User: What surface does this antibody Fv cover on its target, a spore coat protein from Bacillota?

Target: MLTDQERMNNALKEMLFNEDLMAKKYAAMAQQITDPKIKTMIQNMEQTTRNHYGALSQKMGALGIV

Starting Fv: VH: QVQLLQSGAELVRPGASVTLSCKASGYTFTYHPIHWVKQTPVRGLDWIGAFFPDSPNPASNQKVKGRAILTADKSSSTAYMELRSLTSEDSAVYYCTRRNIMDFSDVWGTGTTVTVSS VL: DVLMTQTPLSLPVSLGGQASISCRSSQSLVGSRGNLFLEWYLQKPGQSPKLLIYKASDRFSGVPDRFSGSGSGTDFTLKISRVETEDLGVYYCFQTFMKHRTFGGGTKLEIK

Backbone model:
């Protein structure tokens, strides 16, 4: 049985899983695109998503959430 | 290249303490928690605890009952586990492992063998 | 604590054969958004453990597609097709649903 803190911690981890999924989707889309301008735009979206993931993970670490 | 370099083998007496080190390189040390895992032939892998280098709030296995103290030195990118009040049950190989930001263990140290004998 | 029960404890297999390893948890490992908090590790003789599968079914980078994970809730399976000598070792499931993580007892894959 989860405590309230454990439920919140798992919810935050599932948000990270969602950010990871989105980053993978952007990477897959970029792989299929040949127009260099559009490809670069999608690659930038992937990087922004990965940066958000990193920032959230770091804040979870500051809160002691492992 | 991400690496976790663990300290060398330890031979210690019952009742003593030992401190194991795990030096990280090739990534931002504060972005990932370090977990510690014990291995014996009988029980296999057994999770001990975890410590996020920027946090004072470790998670640990109830079986260690406060005998494991997890710390880190951010300036040297080194994680530590101090095991106190050693018994023969503590003889094992101890691994440190990094949990990726996707929350799985993608890098493992080579292990430190601790032998507790009188 | 979440009890993780692996079967079998020892699994002899012919080279090129198939292997199936079961992991059962004492409670559901499904998060509120449907993600599965279950991982599989392989420890080859003389080596540190290595990640194979995370989120129950996602292969880690570099893991051949002959490794597949499946299951949900409390029942999880790792399948290995076309077993090679490099696959020998001890396989562990690992739950991260609870703060206090637990491994299964391990399954030793060995050649008949």
């Amino acid at each position: 049985m989860l405590t309230d803190q454990e439920r919140m911690n798992n919810a935050l981890k599932e948000m990270l899983f969602n950010e990871d999924l989105m980053a993978k989707k952007y990477a897959a889309m970029a792989q299929q695109i040949t127009d260099p301008k559009i490809k670069t735009m999608i690659q930038n979206m992937e990087q922004t998503t990965r940066n958000h993931y990193g920032a959230l993970s770091q804040k979870m670490g500051a809160l002691g959430i492992v | 290249q991400v690496q976790l370099l663990q300290s060398g083998a330890e031979l210690v007496r019952p009742g003593a303490s030992v401190t194991l080190s795990c030096k990280a390189s090739g990534y931002t040390f504060t972005y990932h928690p370090i977990h510690w895992v014990k291995q014996t032939p009988v029980r296999g892998l057994d999770w001990i605890g975890a410590f996020f280098p920027d946090s004072p709030n470790p998670a640990s296995n109830q079986k260690v009952k406060g005998r494991a103290i997890l710390t880190a030195d951010k300036s040297s990118s080194t994680a530590y586990m101090e095991l106190r009040s050693l018994t023969s049950e503590d003889s094992a190989v101890y691994y440190c492992t990094r949990r990726n930001i996707m929350d799985f263990s993608d890098v493992w140290g080579t292990g430190t063998t601790v032998t507790v004998s009188s | 604590d979440v009890l993780m029960t692996q079967t079998p404890l020892s699994l002899p297999v012919s080279l090129g054969g198939q292997a199936s390893i079961s992991c059962r948890s004492s409670q559901s490992l499904v998060g509120s958004r449907g993600n599965l908090f279950l991982e599989w590790y392989l420890q080859k003789p003389g080596q540190s453990p290595k990640l194979l599968i995370y989120k129950a079914s996602d292969r880690f980078s570099g893991v051949p597609d002959r490794f597949s994970g499946s299951g949900s809730g409390t029942d999880f399976t790792l399948k290995i097709s076309r077993v090679e000598t490099e696959d020998l070792g001890v396989y562990y499931c690992f739950q991260t649903f609870m703060k206090h993580r637990t491994f299964g007892g391990g399954t030793k894959l060995e050649i008949k």

Expert: It covers a mostly helical surface and both ends of the target sequence. The light chain (LC) lies over L2, N10, E14 and F17, while the heavy chain (HC) reaches K13, Y53 and the tail ending at V66. All structures and binding effects here are computed, not measured. Binder residues carry HC or LC, numbered sequentially along each chain; unprefixed residues are the target's.

User: Take HC F52→Q, LC F97→W and LC R101→W. The old residues touch, respectively, G61 and V66, L2 and N10, and the V66 backbone. Stronger binder, weaker binder, or no change?

Expert: Much weaker, by prediction. No reliable bound arrangement emerges, so contacts cannot assign blame. The starting Fv remains the template, the design that new mutations build on.

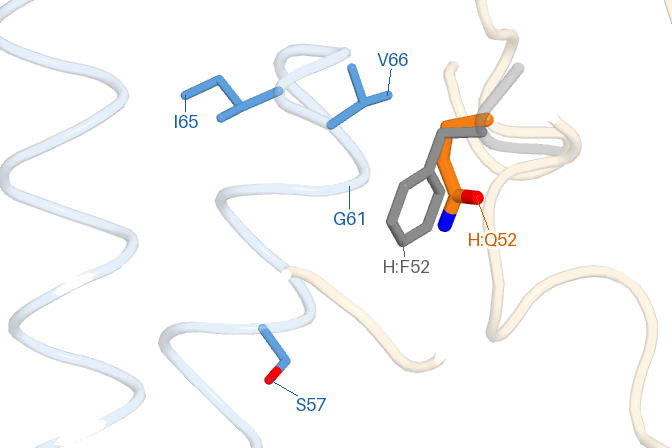
HC F52→Q, old side chain gray and new orange, with target G61, I65 and V66 in blue. Throughout, dashed lines are the polar contacts of just the one model drawn; some don't hold up in repeat predictions, and the text doesn't count them.

User: Suppose HC F52→I and LC R101→K were present, at two of those sites touching V66. Would this be a poorer binder?

Expert: No, it is predicted to be about as good, and the template stays. Isoleucine contacts G61, G64, I65 and V66. Lysine keeps the hydrogen bond to V66 but also the positive charge near K13, so the chemistry probably changes little.

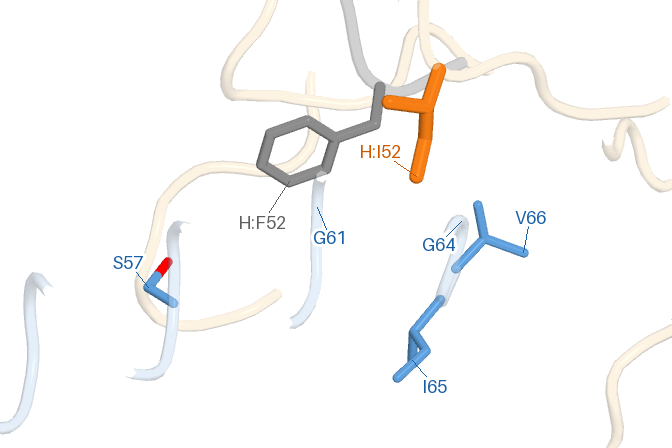
HC F52→I beside target G61, G64, I65 and V66.

User: I'm worried LC F37→D with LC F97→W might wreck binding. The first ring lies against N10, K13, E14 and F17, the second against L2. Should I be?

Expert: Yes, binding is predicted to worsen greatly, with no dependable model of the complex. Aspartate may sacrifice broad packing and repel E14, though the tryptophan could also be responsible.

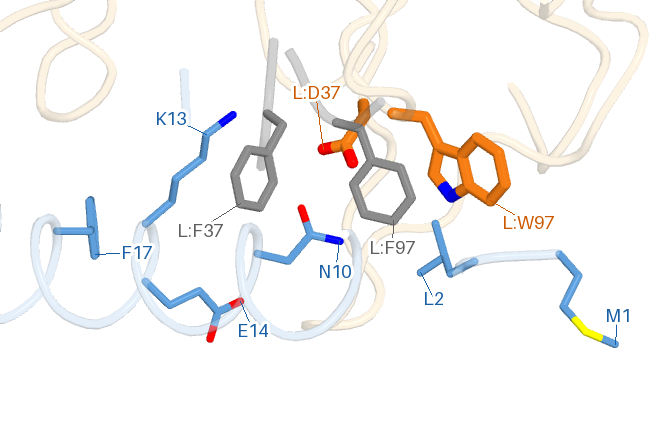
LC F37→D and LC F97→W with target L2, N10, K13, E14 and F17.

User: Should I expect LC N35→D with LC R101→G to boost binding? The asparagine hydrogen-bonds to E14 and touches F17; the arginine bonds to V66.

Expert: No, expect a steep decline. The binder's placement is uncertain, but an acid beside E14 and the loss of arginine's bond are both plausible costs.

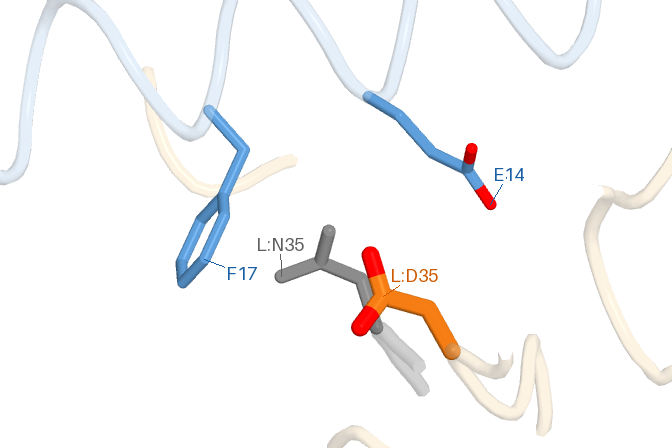
LC N35→D near target E14 and F17.

User: LC G31 grazes E14, while LC F97 rests on L2 and bonds to N10 through its backbone. True or false: LC G31→A with LC F97→I would favor binding.

Expert: True, as modelled, and this variant becomes the template. Alanine now sits against E14, and isoleucine preserves both the L2 and N10 contacts. The added methyl may fill a small gap, although neither mutation is tested alone.

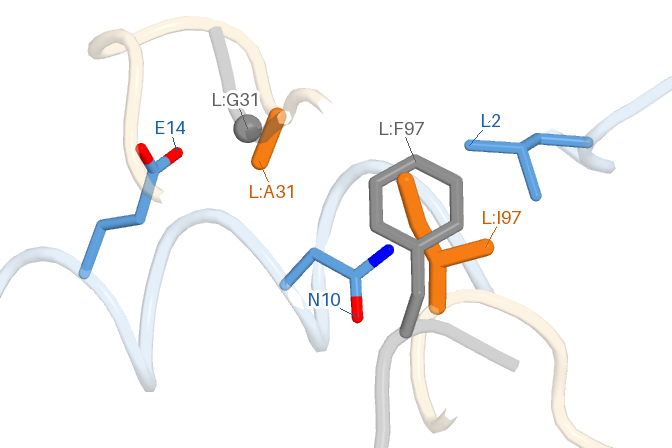
LC G31→A and LC F97→I with target L2, N10 and E14.

User: Would swapping the template for the HC F52→A, LC S32→D variant improve our hit? Here the phenylalanine touches G61 and G64, and the serine hydrogen-bonds to E14.

Expert: No, the prediction is a lateral change, so neither is kept. Alanine still meets both glycines, suggesting that a ring is dispensable. Aspartate loses the E14 bonds, while HC D54 gains contact with A62, perhaps compensating.

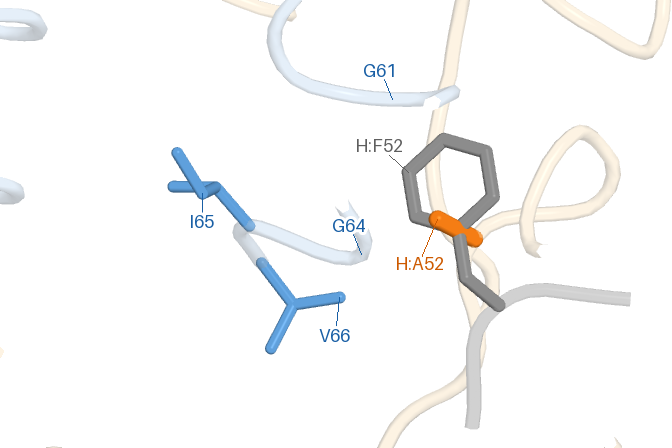
HC F52→A beside target G61 and G64.

User: Sort HC F52→H with HC M102→P: stronger, weaker, or no change? The phenylalanine covers those glycines, and the methionine touches F17, D20 and Y53.

Expert: Stronger in the predictions, and both enter the template. Histidine keeps the glycine contacts, and proline settles against L16 and F17. LC N35 loses a bond to E14, and it and LC F37 leave F17, which LC Y54 picks up. Proline may stiffen its loop against this hydrophobic patch, but histidine could contribute too.

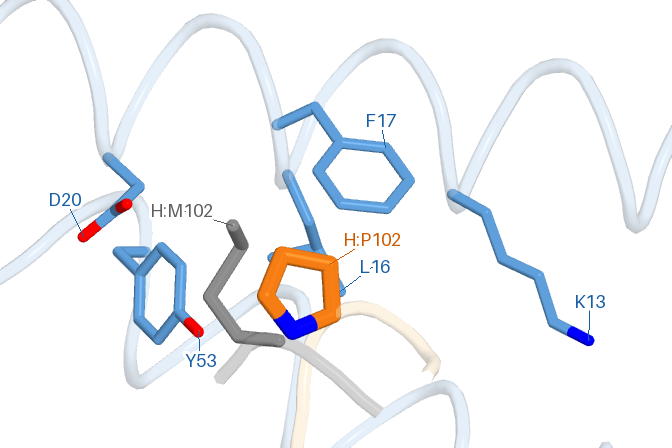
HC M102→P among target L16, F17, D20 and Y53.

User: Suppose LC A31→H, LC T96→Q and LC R101→W were present. The alanine touches E14, the threonine skims N10, and the arginine holds V66. Would binding be poorer?

Expert: Yes, far poorer by prediction, with no trustworthy structure to inspect. Crowding is possible. Every variant so far that removes the positive charge at LC 101 fares badly, though always alongside other mutations.

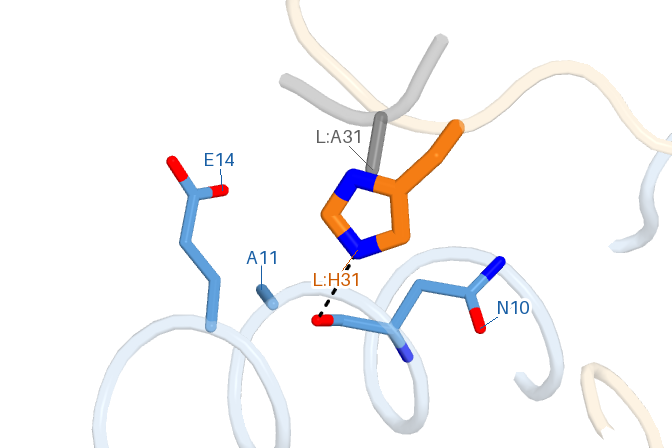
LC A31→H near target N10, A11 and E14.

User: LC R33 contacts E14 and LC M98 contacts L2. Should I worry that LC R33→A with LC M98→T might ruin binding?

Expert: No, predicted binding seems undisturbed, and the template stands. Threonine touches E6 instead of L2. Alanine retains the packing and backbone bond to E14, which presumably need no long side chain.

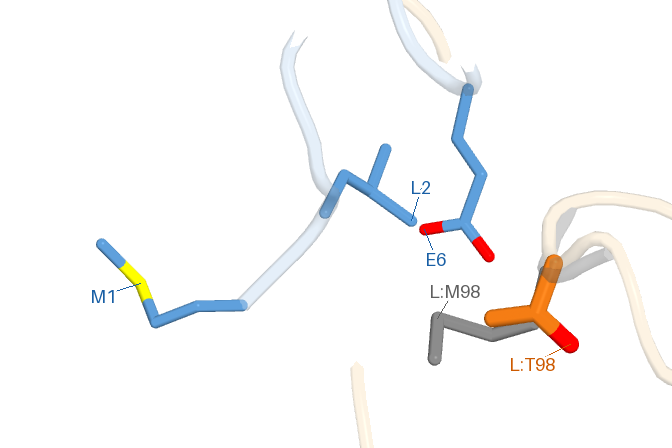
LC M98→T with target M1, L2 and E6.

User: Should I expect a boost from HC D54→E and HC S55→N? The aspartate meets G61; the serine just brushes G61 and G64.

Expert: No, expect no change, and neither carries forward. Glutamate bonds to Q58 and touches G61 and A62, while asparagine makes a backbone bond with G61. HC H52 loses G64 and LC Y54 loses F17, possibly cancelling those gains.

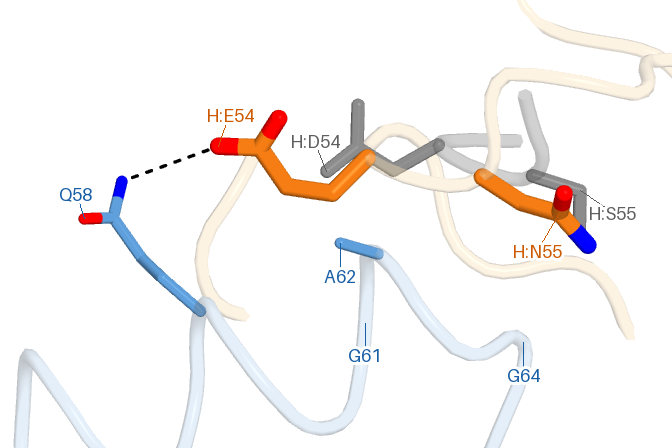
HC D54→E and HC S55→N beside target Q58, G61, A62 and G64.

User: True or false: HC P33→V, HC A50→V and LC I97→G would favor binding. Both HC residues lie against V66, and the isoleucine against L2.

Expert: False; they are predicted to disfavor it strongly. Both valines still touch V66, and glycine keeps the backbone bond to N10 but loses L2. Giving up that hydrophobic contact is a plausible cause, though contacts with L16, E14 and G64 also disappear elsewhere.

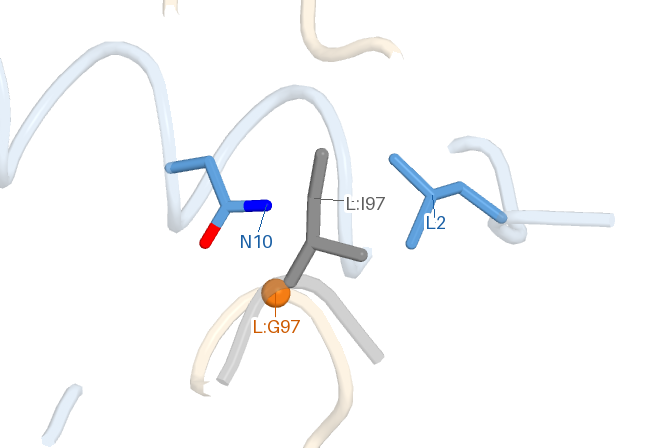
LC I97→G with target L2 and N10.

User: Would the HC F51→Y, HC P102→E variant improve on the template? The phenylalanine hardly reaches V66; the proline contacts L16 and F17.

Expert: No, it is a sideways move in the predictions and is not adopted. Tyrosine stays peripheral. Glutamate forms a salt bridge with K24, perhaps offset by lost hydrophobic packing and repulsion from nearby D20.

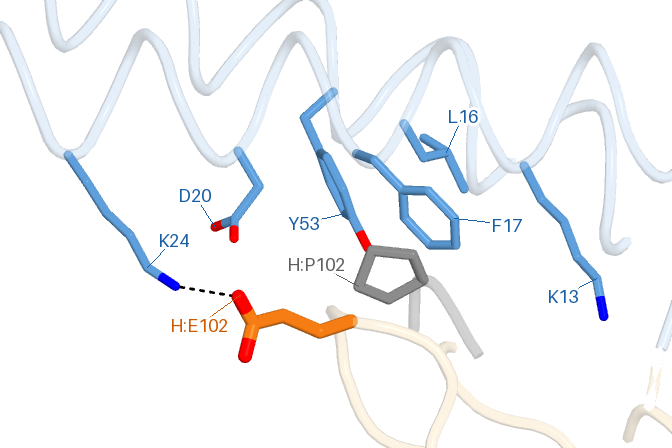
HC P102→E among target L16, F17, D20 and K24.

User: HC H35→F and HC F51→N replace residues that only graze V66. Which bin: stronger, weaker, or no change?

Expert: No change is predicted, so the template holds. The new side chains also scarcely reach V66, which probably explains the tolerance.

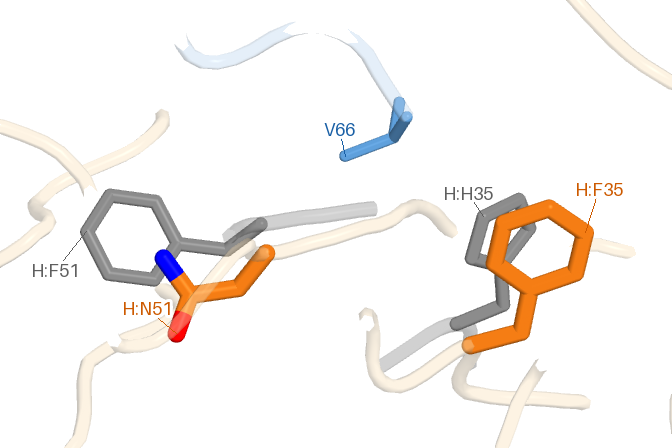
HC H35→F and HC F51→N near target V66.

User: Suppose we had HC F51→R, at the fringe of V66, and LC A31→R, where alanine meets E14. Would that make a poorer binder?

Expert: Yes, a much poorer one, as computed. HC R51 remains marginal, while LC R31 reaches L2 and forms a salt bridge with E14. However, LC G34 loses its backbone bond to E14, and LC Y54 leaves F17. Bulk at LC 31 may distort the loop, though the HC mutation cannot be cleared.

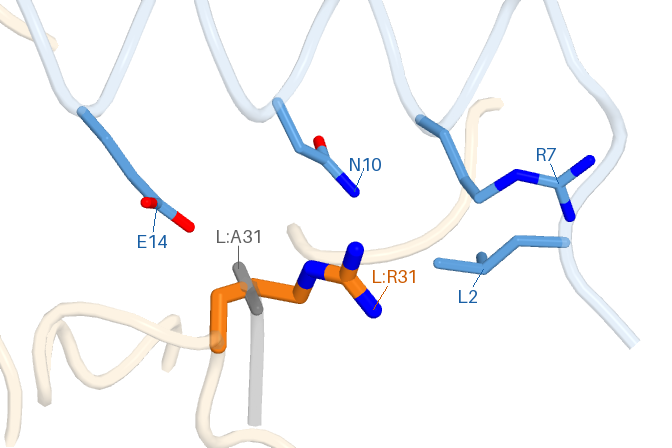
LC A31→R with target L2, R7, N10 and E14.

User: I'm worried about HC D54→L, LC N35→H and LC K55→V together. The old residues touch G61, E14 and F17, respectively. Should I be?

Expert: No, they are predicted to enhance binding, and all three join the template. Histidine hydrogen-bonds to E14 and N18 and lies against F17. Leucine keeps G61, and valine keeps F17. Extra bonds and a nonpolar neighbor for that aromatic ring may both help, but their shares are unresolved.

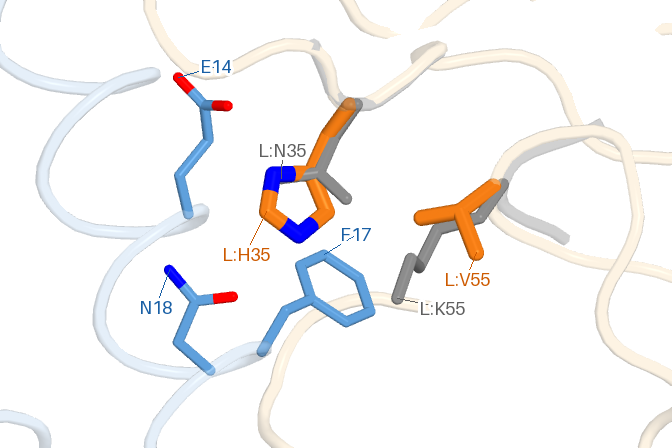
LC N35→H and LC K55→V beside target E14, F17 and N18.

User: Should I expect LC R33→A with LC V55→K to boost binding? The arginine contacts E14, and the valine F17.

Expert: No, expect a decline. Both contacts persist and LC R101 loses its packing against V66, so the local contacts explain little. Since LC R33→A is tolerated in an earlier pairing, suspicion falls on returning a charge beside F17.

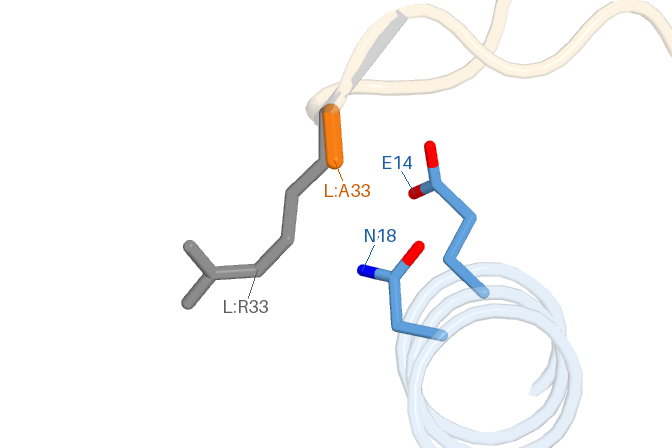
LC R33→A near target E14 and N18.

User: True or false: HC Y31→S, LC G34→Y and LC F37→W would favor binding. The tyrosine skims Q58, the glycine's backbone bonds to E14, and the phenylalanine covers N10, K13 and E14.

Expert: False; predicted binding drops sharply. Serine only grazes S57, the new tyrosine loses the E14 bond, and tryptophan makes just glancing contact with its three neighbors. HC P102 also loses L16 and D20. The larger LC residues may unseat their loop from the helix.

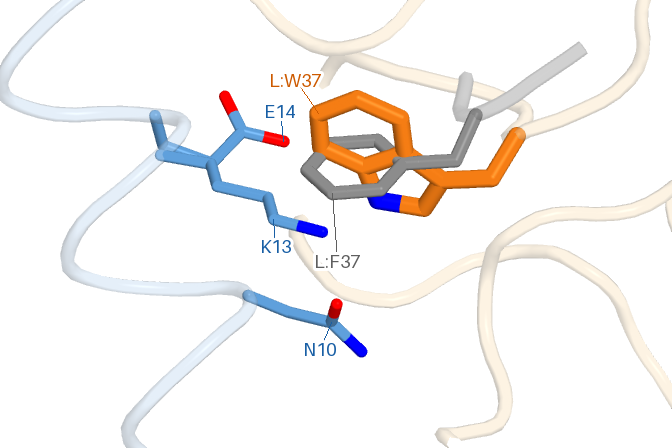
LC F37→W with target N10, K13 and E14.

User: Which design comes out best overall?

Expert: The template carrying HC F52→H, HC D54→L, HC M102→P, LC G31→A, LC N35→H, LC K55→V and LC F97→I. It is predicted to bind far better than the starting Fv, with a confidently modelled interface.

Final Fv: VH: QVQLLQSGAELVRPGASVTLSCKASGYTFTYHPIHWVKQTPVRGLDWIGAFHPLSPNPASNQKVKGRAILTADKSSSTAYMELRSLTSEDSAVYYCTRRNIPDFSDVWGTGTTVTVSS VL: DVLMTQTPLSLPVSLGGQASISCRSSQSLVASRGHLFLEWYLQKPGQSPKLLIYVASDRFSGVPDRFSGSGSGTDFTLKISRVETEDLGVYYCFQTIMKHRTFGGGTKLEIK

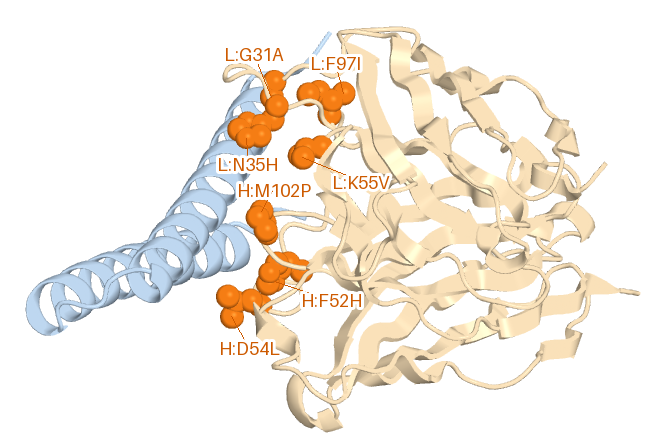
The final complex, target pale blue and binder pale orange, with side chains that differ from the start as orange spheres.

User: What does this target want from a binder?

Expert: The predictions favor a close-fitting loop around E14, with backbone hydrogen bonds from LC 32 through 35, a small alanine at LC 31, glycine at LC 34, histidine at LC 35 and phenylalanine at LC 37.

They also favor nonpolar partners for the hydrophobic patches: LC I97 on L2, HC P102 on L16 and F17, LC V55 on F17, and HC I101 on Y53. HC D103 pairs with K13, although neither it nor HC I101 is varied. At the tail, HC H52 and HC L54 cover G61, while arginine or lysine at LC 101 bonds to the V66 backbone.

Variants with bulk at LC 31 or 34, aspartate at LC 35 or 37, tryptophan at LC 37, or glycine or tryptophan at LC 97 or 101 are predicted to bind much worse, though each warning rests on combined mutations. A new salt bridge or hydrogen bond is no assurance of better predicted binding when existing contacts are lost.